# Tuning a minibinder against a Paracoccus Mor transcription activator

A tryptophan near the start of an arginine-rich helix is the landmark of this site on a Mor transcription activator family protein from Paracoccus. The binder is a helical protein of 75 residues. All structures and outcomes here are computed by a structural model, so they are plausible but untested predictions.

Target sequence: MTTAGWIDELEADLGLPARLRLVANAGGQRRPIPHMASAGNSKLAGEVGADVARWLASRFAGEDIDIPNDTSTARSAKSARLVADILEAGLTEPTRSANDLARAHGVTRRWVVMLRAALRAERTAADDQLPLF

Starting binder: SRAEKRIAAEEILEALRDLLSEIKGKKHLSKEEKAIKKKVKYLIKQAEKILKTGDFTDLLSVANQGAEAVWAFGQ

Predicted starting complex, target first:
Amino acid sequence: MTTAGWIDELEADLGLPARLRLVANAGGQRRPIPHMASAGNSKLAGEVGADVARWLASRFAGEDIDIPNDTSTARSAKSARLVADILEAGLTEPTRSANDLARAHGVTRRWVVMLRAALRAERTAADDQLPLF
Amino acid sequence: SRAEKRIAAEEILEALRDLLSEIKGKKHLSKEEKAIKKKVKYLIKQAEKILKTGDFTDLLSVANQGAEAVWAFGQ
Repeated sequence: MTTAGWIDELEADLGLPARLRLVANAGGQRRPIPHMASAGNSKLAGEVGADVARWLASRFAGEDIDIPNDTSTARSAKSARLVADILEAGLTEPTRSANDLARAHGVTRRWVVMLRAALRAERTAADDQLPLF
Repeated sequence: SRAEKRIAAEEILEALRDLLSEIKGKKHLSKEEKAIKKKVKYLIKQAEKILKTGDFTDLLSVANQGAEAVWAFGQ
């Protein structure tokens, strides 16, 4: 398993929510990485976001790579479980309140709200090939 | 959809306004906390602009920066 510097670079380039979404949806999997031309519309993009899929394509197009589970740091492990629970509760009509998720994970309500917003923004970006006003 | 984009922008704004309120309630801010306050004020303005104009080009960027600010303050 790679202790891969690339995921730290991904976080530096795209932000923590992007890293967490990648780990939550594909962590521990071996995935084929699309070529750049199709990356934004790939199955991978639908799962982890078009920005993540394009980032991976720029470095690993056409390769199979192992996505880190990334549970070795307290921040990454705690955040990955929270993201998974947010997604399981649903973004449209959540089955768990932000307060309940915050209490369950020992984080602030604002963190849950912020992560949910980032996941929603990423989902809508993945649906668009050319964002319009 | 545009409706989902507006919901995301509103959630970002709610979270950032909550953080700013907490920062303003502290009697003493570290250098790092002062920098976070400045960043949060900027991001609030960006989220407000997005909602006012309906231009969601920067939505994801604002969301990611907002998450970093919220995380940094809780460290």

The tryptophan is the target's W111. Its helix presents R109, R110, R116, R120 and R123, along with a nonpolar strip running through V113, M114, A117, A118 and A121. The binder's first helix brings acidic side chains to the arginines, while its third lies against the strip and W111. Each trial modifies the template, meaning the best design so far.

## Trial 1: G66->N

The substitution G66->N brings a large predicted loss. In the template, this glycine on the binder's third helix only grazes the target's M114. With asparagine the complex cannot be placed reliably, so any explanation is an inference, but there may be little room for a polar side chain beside the methionine.

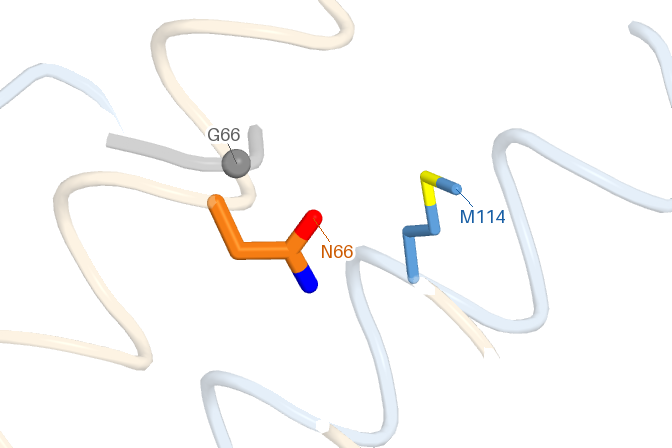
G66->N beside the target's M114, with the old side chain in gray, the new one in orange and target residues in blue. These views use one predicted model apiece and draw its polar contacts as dashes; a bond that most other predictions lack is treated as absent in the text.

## Trial 2: I12->Y and E22->D

Together, I12->Y and E22->D are expected to reduce affinity sharply. Both lie on the binder's first helix, where I12 rests on the target's M114 and E22 pairs with its R110. No dependable binding arrangement emerges for the variant. Tyrosine could be too bulky, or aspartate too short, and this trial cannot separate the two.

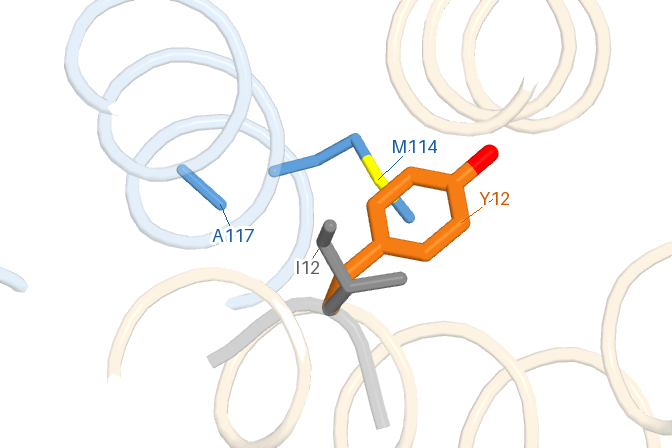
I12->Y with the target's M114 and A117.

## Trial 3: E22->K

The predicted effect of E22->K is negative. The lysine still lies against the target's R110, but a salt bridge has become a meeting of positive charges. Farther away, the binder's A67 loses the target's P17 and W111, and its W71 loses the target's L16. Repulsion at R110 may be shifting the whole binder.

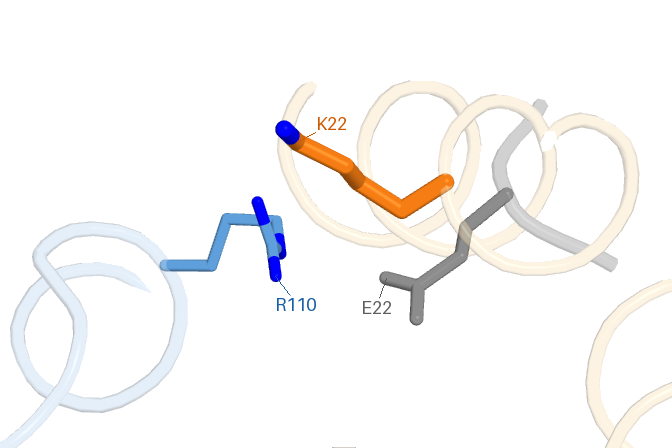
E22->K beside the target's R110.

## Trial 4: L19->D

L19->D is predicted to weaken binding. The binder's leucine lies against the target's R110, and aspartate keeps that contact while adding a salt bridge. However, the binder's D18 and E22 lose their own bridges to R110, and its E4 parts from the target's R123. The new acid seems to compete for an arginine that already has partners.

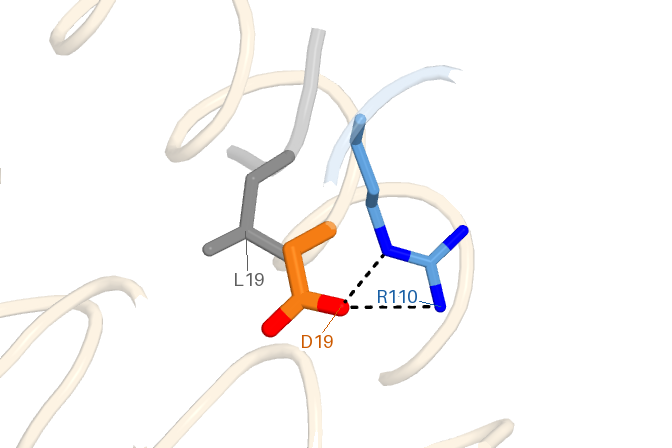
L19->D next to the target's R110.

## Trial 5: E11->A

With E11->A, the predicted loss is large. This glutamate on the binder's first helix does two jobs, lying across the target's V113 and A117 and forming salt bridges with R116 and R120. Alanine has neither the reach nor the charge, which probably explains why the model finds no convincing fit for the variant.

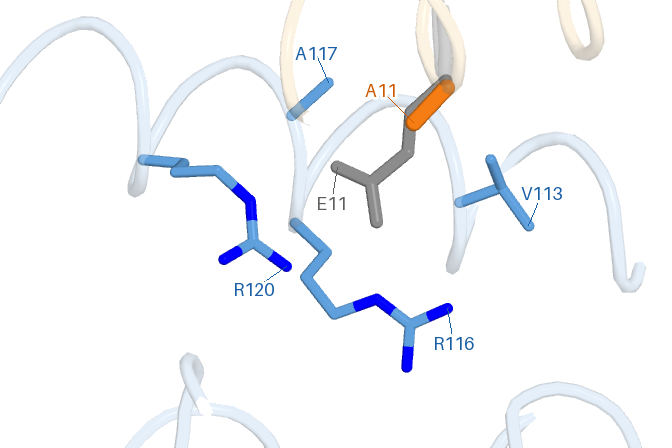
E11->A laid onto the template's pose, with the target's V113, R116, A117 and R120.

## Trial 6: E11->H

E11->H is expected to reduce affinity. Histidine leans on the target's R120, but the salt bridges go, as does the packing on V113 and A117. A mostly neutral ring appears to be a poor stand-in for a carboxylate between arginines.

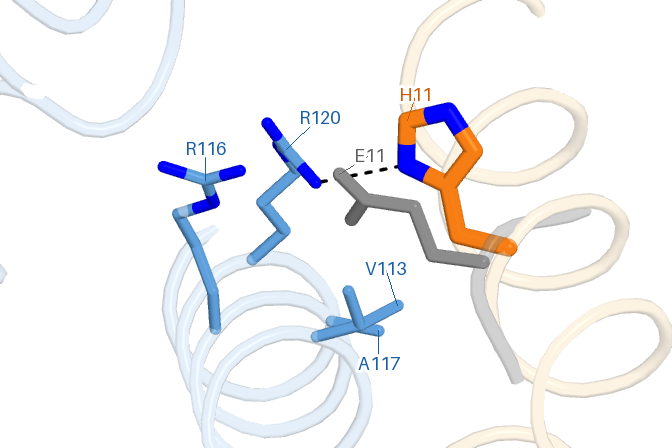
E11->H among the target's V113, R116, A117 and R120.

## Trial 7: E4->R

For E4->R, the predicted effect is strongly negative. Near the start of the binder's first helix, E4 pairs with the target's R123 and touches T124. The variant has no reliable docked position. A likely cause is the new positive charge close to the target's R120 and R123.

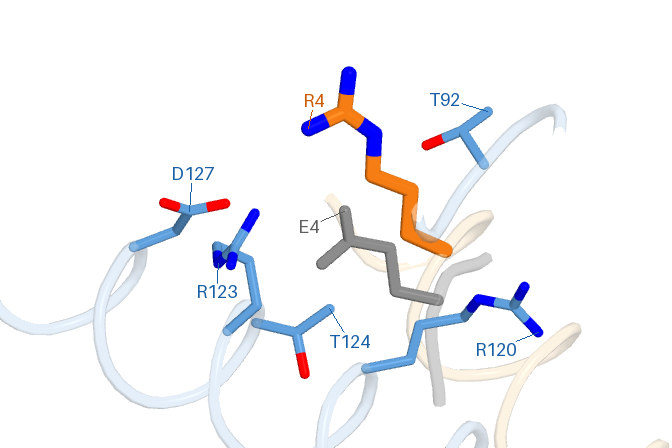
E4->R with the target's T92, R120, R123, T124 and D127.

## Trial 8: L16->I

The binder's L16->I gives a predicted gain and becomes the template. Leucine sits against the target's M114, whereas isoleucine only brushes it, so the contacts do not explain the improvement. The branched side chain may settle differently within the binder itself.

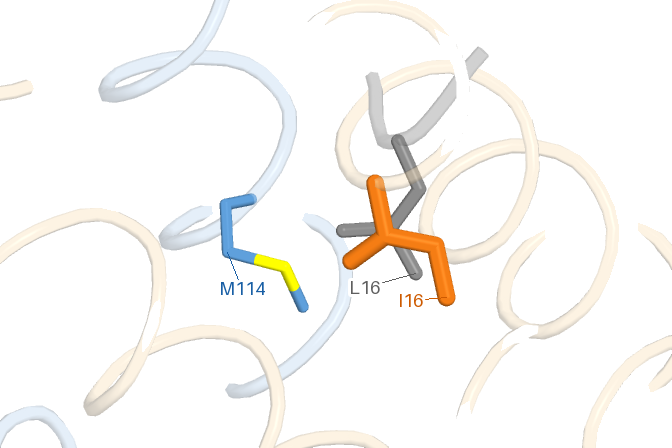
The binder's L16->I beside the target's M114.

## Trial 9: A67->Y

A67->Y leaves predicted affinity about where it was, and the template keeps alanine. On the binder's third helix, A67 touches the target's W111. Tyrosine extends to the target's G15, L16, P17 and M114 as well, and hydrogen bonds to the backbone of that L16. The binder's E11 also gains packing on the target's R120. There is room for a ring here, but the broader contact brings no clear benefit.

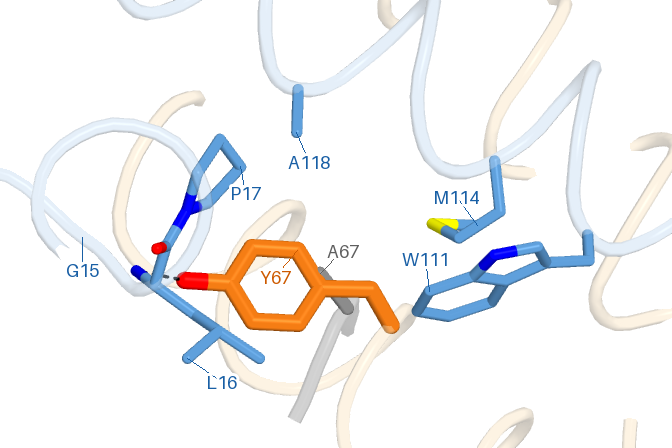
A67->Y with the target's G15, L16, P17, W111, M114 and A118.

## Trial 10: E14->N and D18->S

The pair E14->N and D18->S is predicted to weaken binding considerably. These acids on the binder's first helix form salt bridges with the target's R109 and R110, respectively. Asparagine finds no lasting partner, and serine offers R110 only a hydrogen bond. The binder's E4 also loses the target's R123 and its E11 loses V113, although its N64 picks up the target's G15. Lost charge pairing is the likely cause, but neither substitution can be singled out.

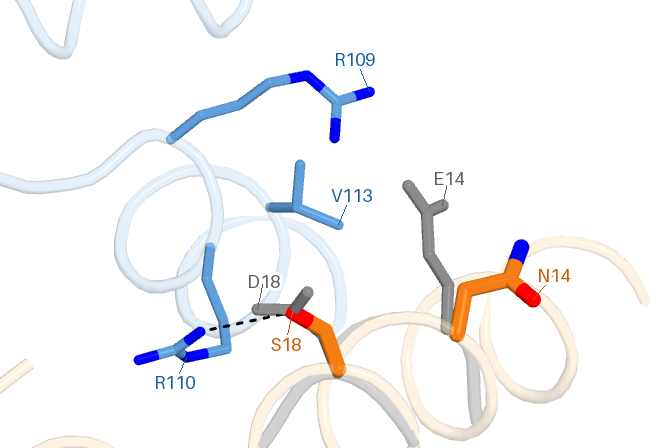
D18->S and E14->N with the target's R109, R110 and V113.

## Trial 11: Q75->P

Q75->P is expected to enhance affinity, and it is carried forward. The binder's terminal glutamine lies against the target's V107 and W111, with backbone hydrogen bonds to T108 and R110. Proline retains only the W111 contact, and the binder's D18 stops packing against R110. The contacts alone do not account for a gain, though a rigid ring beside the tryptophan might steady the end of the chain.

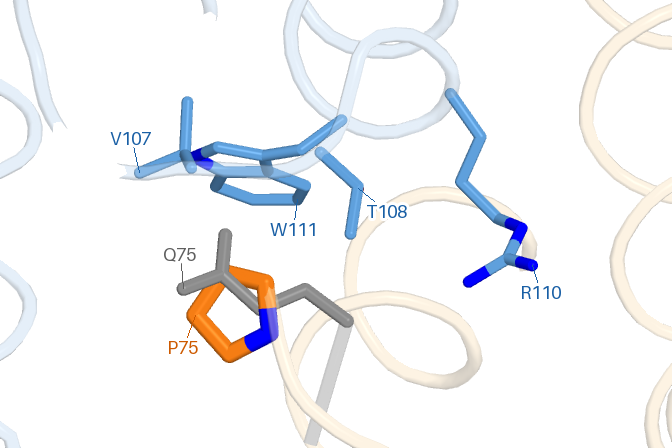
Q75->P with the target's V107, T108, R110 and W111.

## Trial 12: E68->S

The predicted effect of E68->S is neutral, so the template stands. This glutamate on the binder's third helix has no persistent contact with the target, and serine just skims the target's L16. The position seems peripheral to the interface.

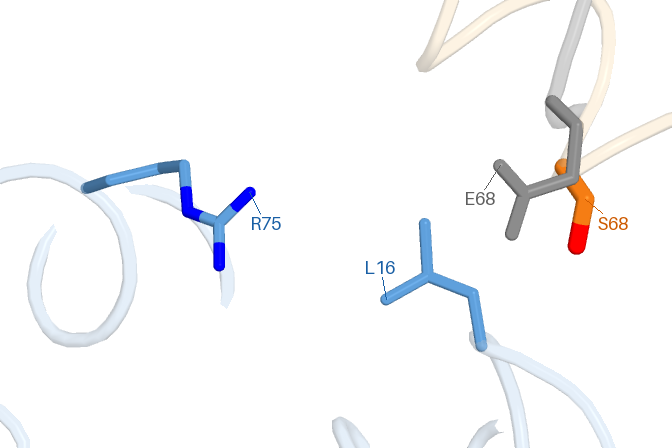
E68->S near the target's L16 and R75.

## Trial 13: V70->I

V70->I makes essentially no difference to predicted binding and is not kept. Valine and isoleucine both nestle against the target's R110, W111 and M114, and the binder's P75 gains a backbone hydrogen bond to the target's T108. This nonpolar spot apparently accepts either branched side chain.

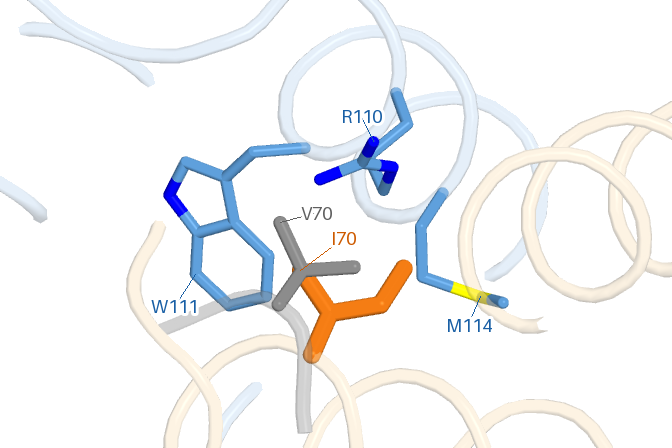
V70->I against the target's R110, W111 and M114.

## Trial 14: E11->V

A predicted loss follows from E11->V. Valine keeps contact with the target's A117 but gives up V113 and the salt bridges to R116 and R120. The binder's I12 now reaches A117, while its E14 loses the target's R109. As with histidine, packing does not seem to make up for the missing charge.

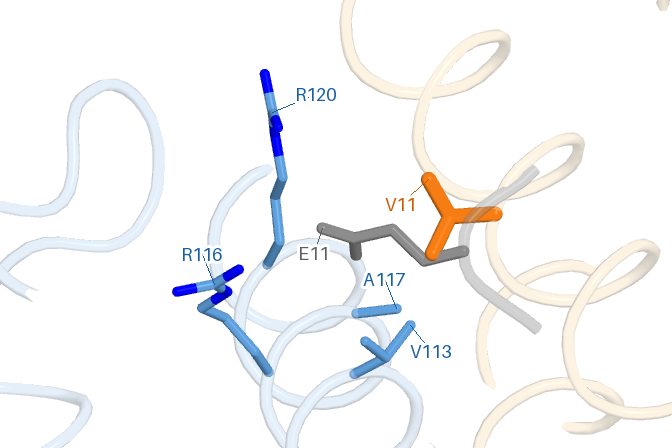
E11->V among the target's V113, R116, A117 and R120.

## Trial 15: E4->M and I12->T

E4->M with I12->T is predicted to strengthen binding, and both enter the template. By this stage the binder's E4 has no salt bridge to the target's R123. It lies on R120 and T124, near the like charge of D127. Methionine removes that repulsion and spreads over the target's L91, T92, R120, R123 and T124.

Threonine keeps the isoleucine's contact with the target's M114. Elsewhere, the binder's W71 gains the target's S79, and its P75 gains the target's R75. The methionine offers the more visible explanation, but neither substitution is tested alone.

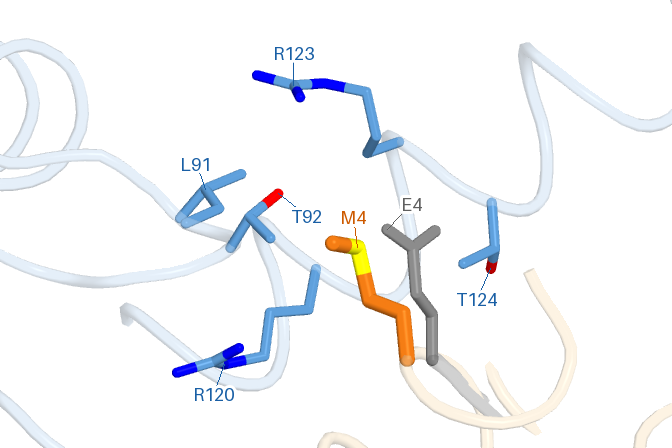
E4->M with the target's L91, T92, R120, R123 and T124.

## Trial 16: L19->Q and A63->K

Combining L19->Q and A63->K has a strongly negative predicted effect. In the template, the binder's L19 lies on the target's R110, and its A63 sits against the target's A118. The variant's placement is too uncertain to read. A long, charged lysine may not fit the nonpolar strip, or glutamine may replace leucine poorly, or both.

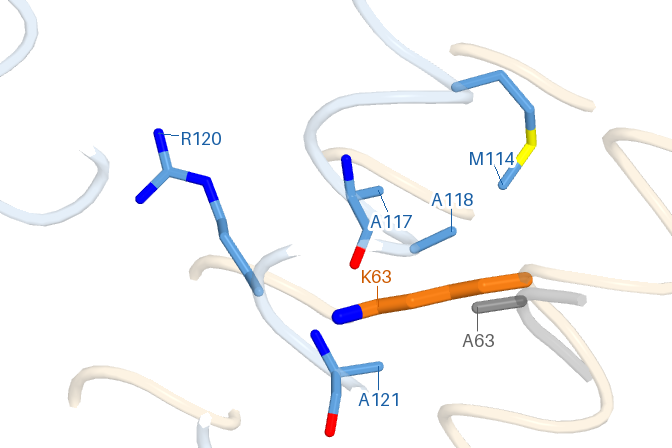
A63->K laid onto the template's pose, with the target's M114, A117, A118, R120 and A121.

## Trial 17: E11->A

On the present template, E11->A is expected to reduce affinity greatly, as it did earlier. This time the contacts can be read: alanine makes only glancing contact with the target's A117 and R120, and the salt bridges vanish. The binder's M4 also comes away from the target's L91, T92 and R120. The binder's A15, I16 and F73 gain packing on the target's V113, M114 and R110, respectively, without compensating. The glutamate probably helps hold the first helix in position.

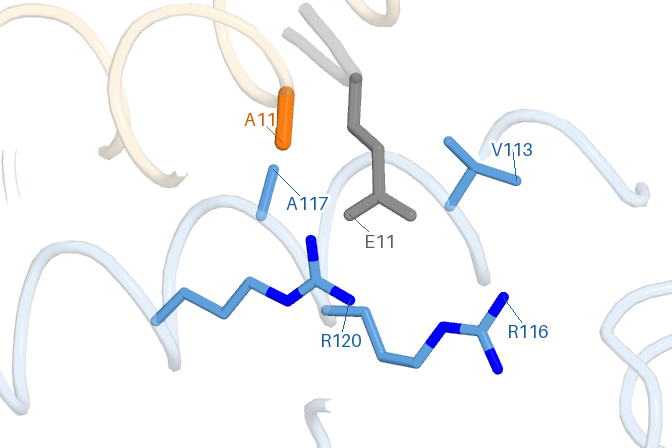
E11->A with the target's V113, R116, A117 and R120.

## Trial 18: D18->W

D18->W produces a large predicted loss. Tryptophan covers the target's R109, R110 and V113, but the aspartate's salt bridge to R110 is gone, and so is the bridge from the binder's E14 to R109. The binder's M4 and A8 lose the target's T92 and A121, while its G74 gains a backbone hydrogen bond to R110. These arginines appear to favor countercharge over aromatic bulk.

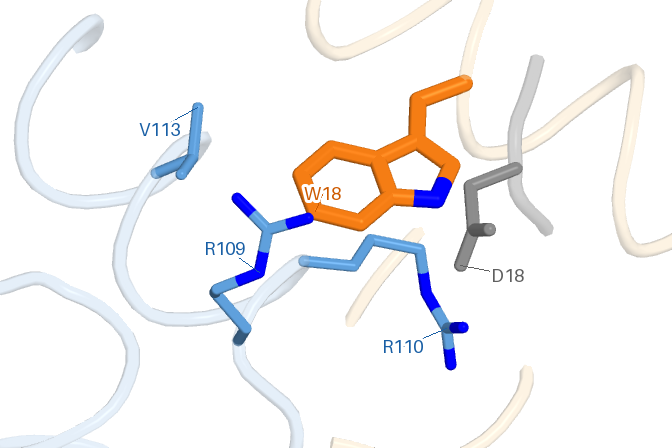
D18->W against the target's R109, R110 and V113.

## The final design

The best design is the template from trial 15, carrying E4->M, I12->T, L16->I and Q75->P. Its interface is modelled with confidence, and its predicted gain over the starting binder is large.

Final binder: SRAMKRIAAEETLEAIRDLLSEIKGKKHLSKEEKAIKKKVKYLIKQAEKILKTGDFTDLLSVANQGAEAVWAFGP

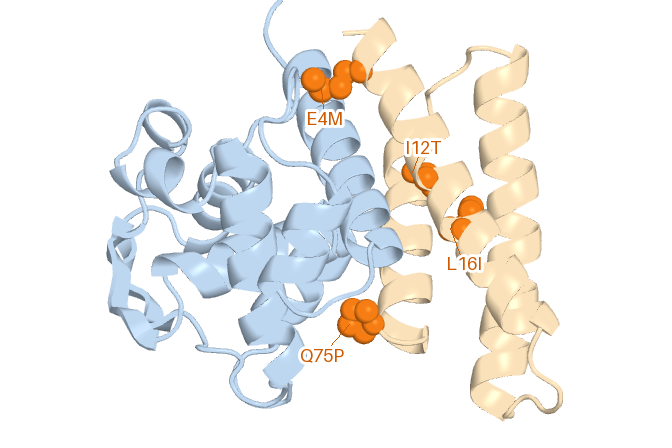
The final complex, with the target in pale blue, the binder in pale orange and the side chains that differ from the start as orange spheres.

## What this target wants

Above all, the predictions favor acids facing the target's arginines. The clearest case is the binder's E11, which meets R116 and R120 and is not matched by alanine, histidine or valine. The binder's E14, D18 and E22 continue the pattern at R109 and R110, although E14 is changed only in a pair. Between those acids, binder position 19 does better with leucine than with another acid.

Along the nonpolar strip, the favored designs keep compact side chains: the binder's T12, A15, I16 and G66 near the target's M114, and its A63 against A118. Around the target's W111, they use the binder's V70, W71 and P75, with isoleucine tolerated at 70 and either alanine or tyrosine at 67. At the other end, methionine at binder position 4, introduced together with T12, appears to suit the patch around the target's L91 and T92.

The predictions disfavor positive charge at binder positions 4 and 22, asparagine at 66, tryptophan at 18 and removal of the charge at 11. Tyrosine at 12 and lysine at 63 are also suspect, though each appears only alongside another substitution. Added contact is not enough for a predicted gain, especially when it costs an existing salt bridge.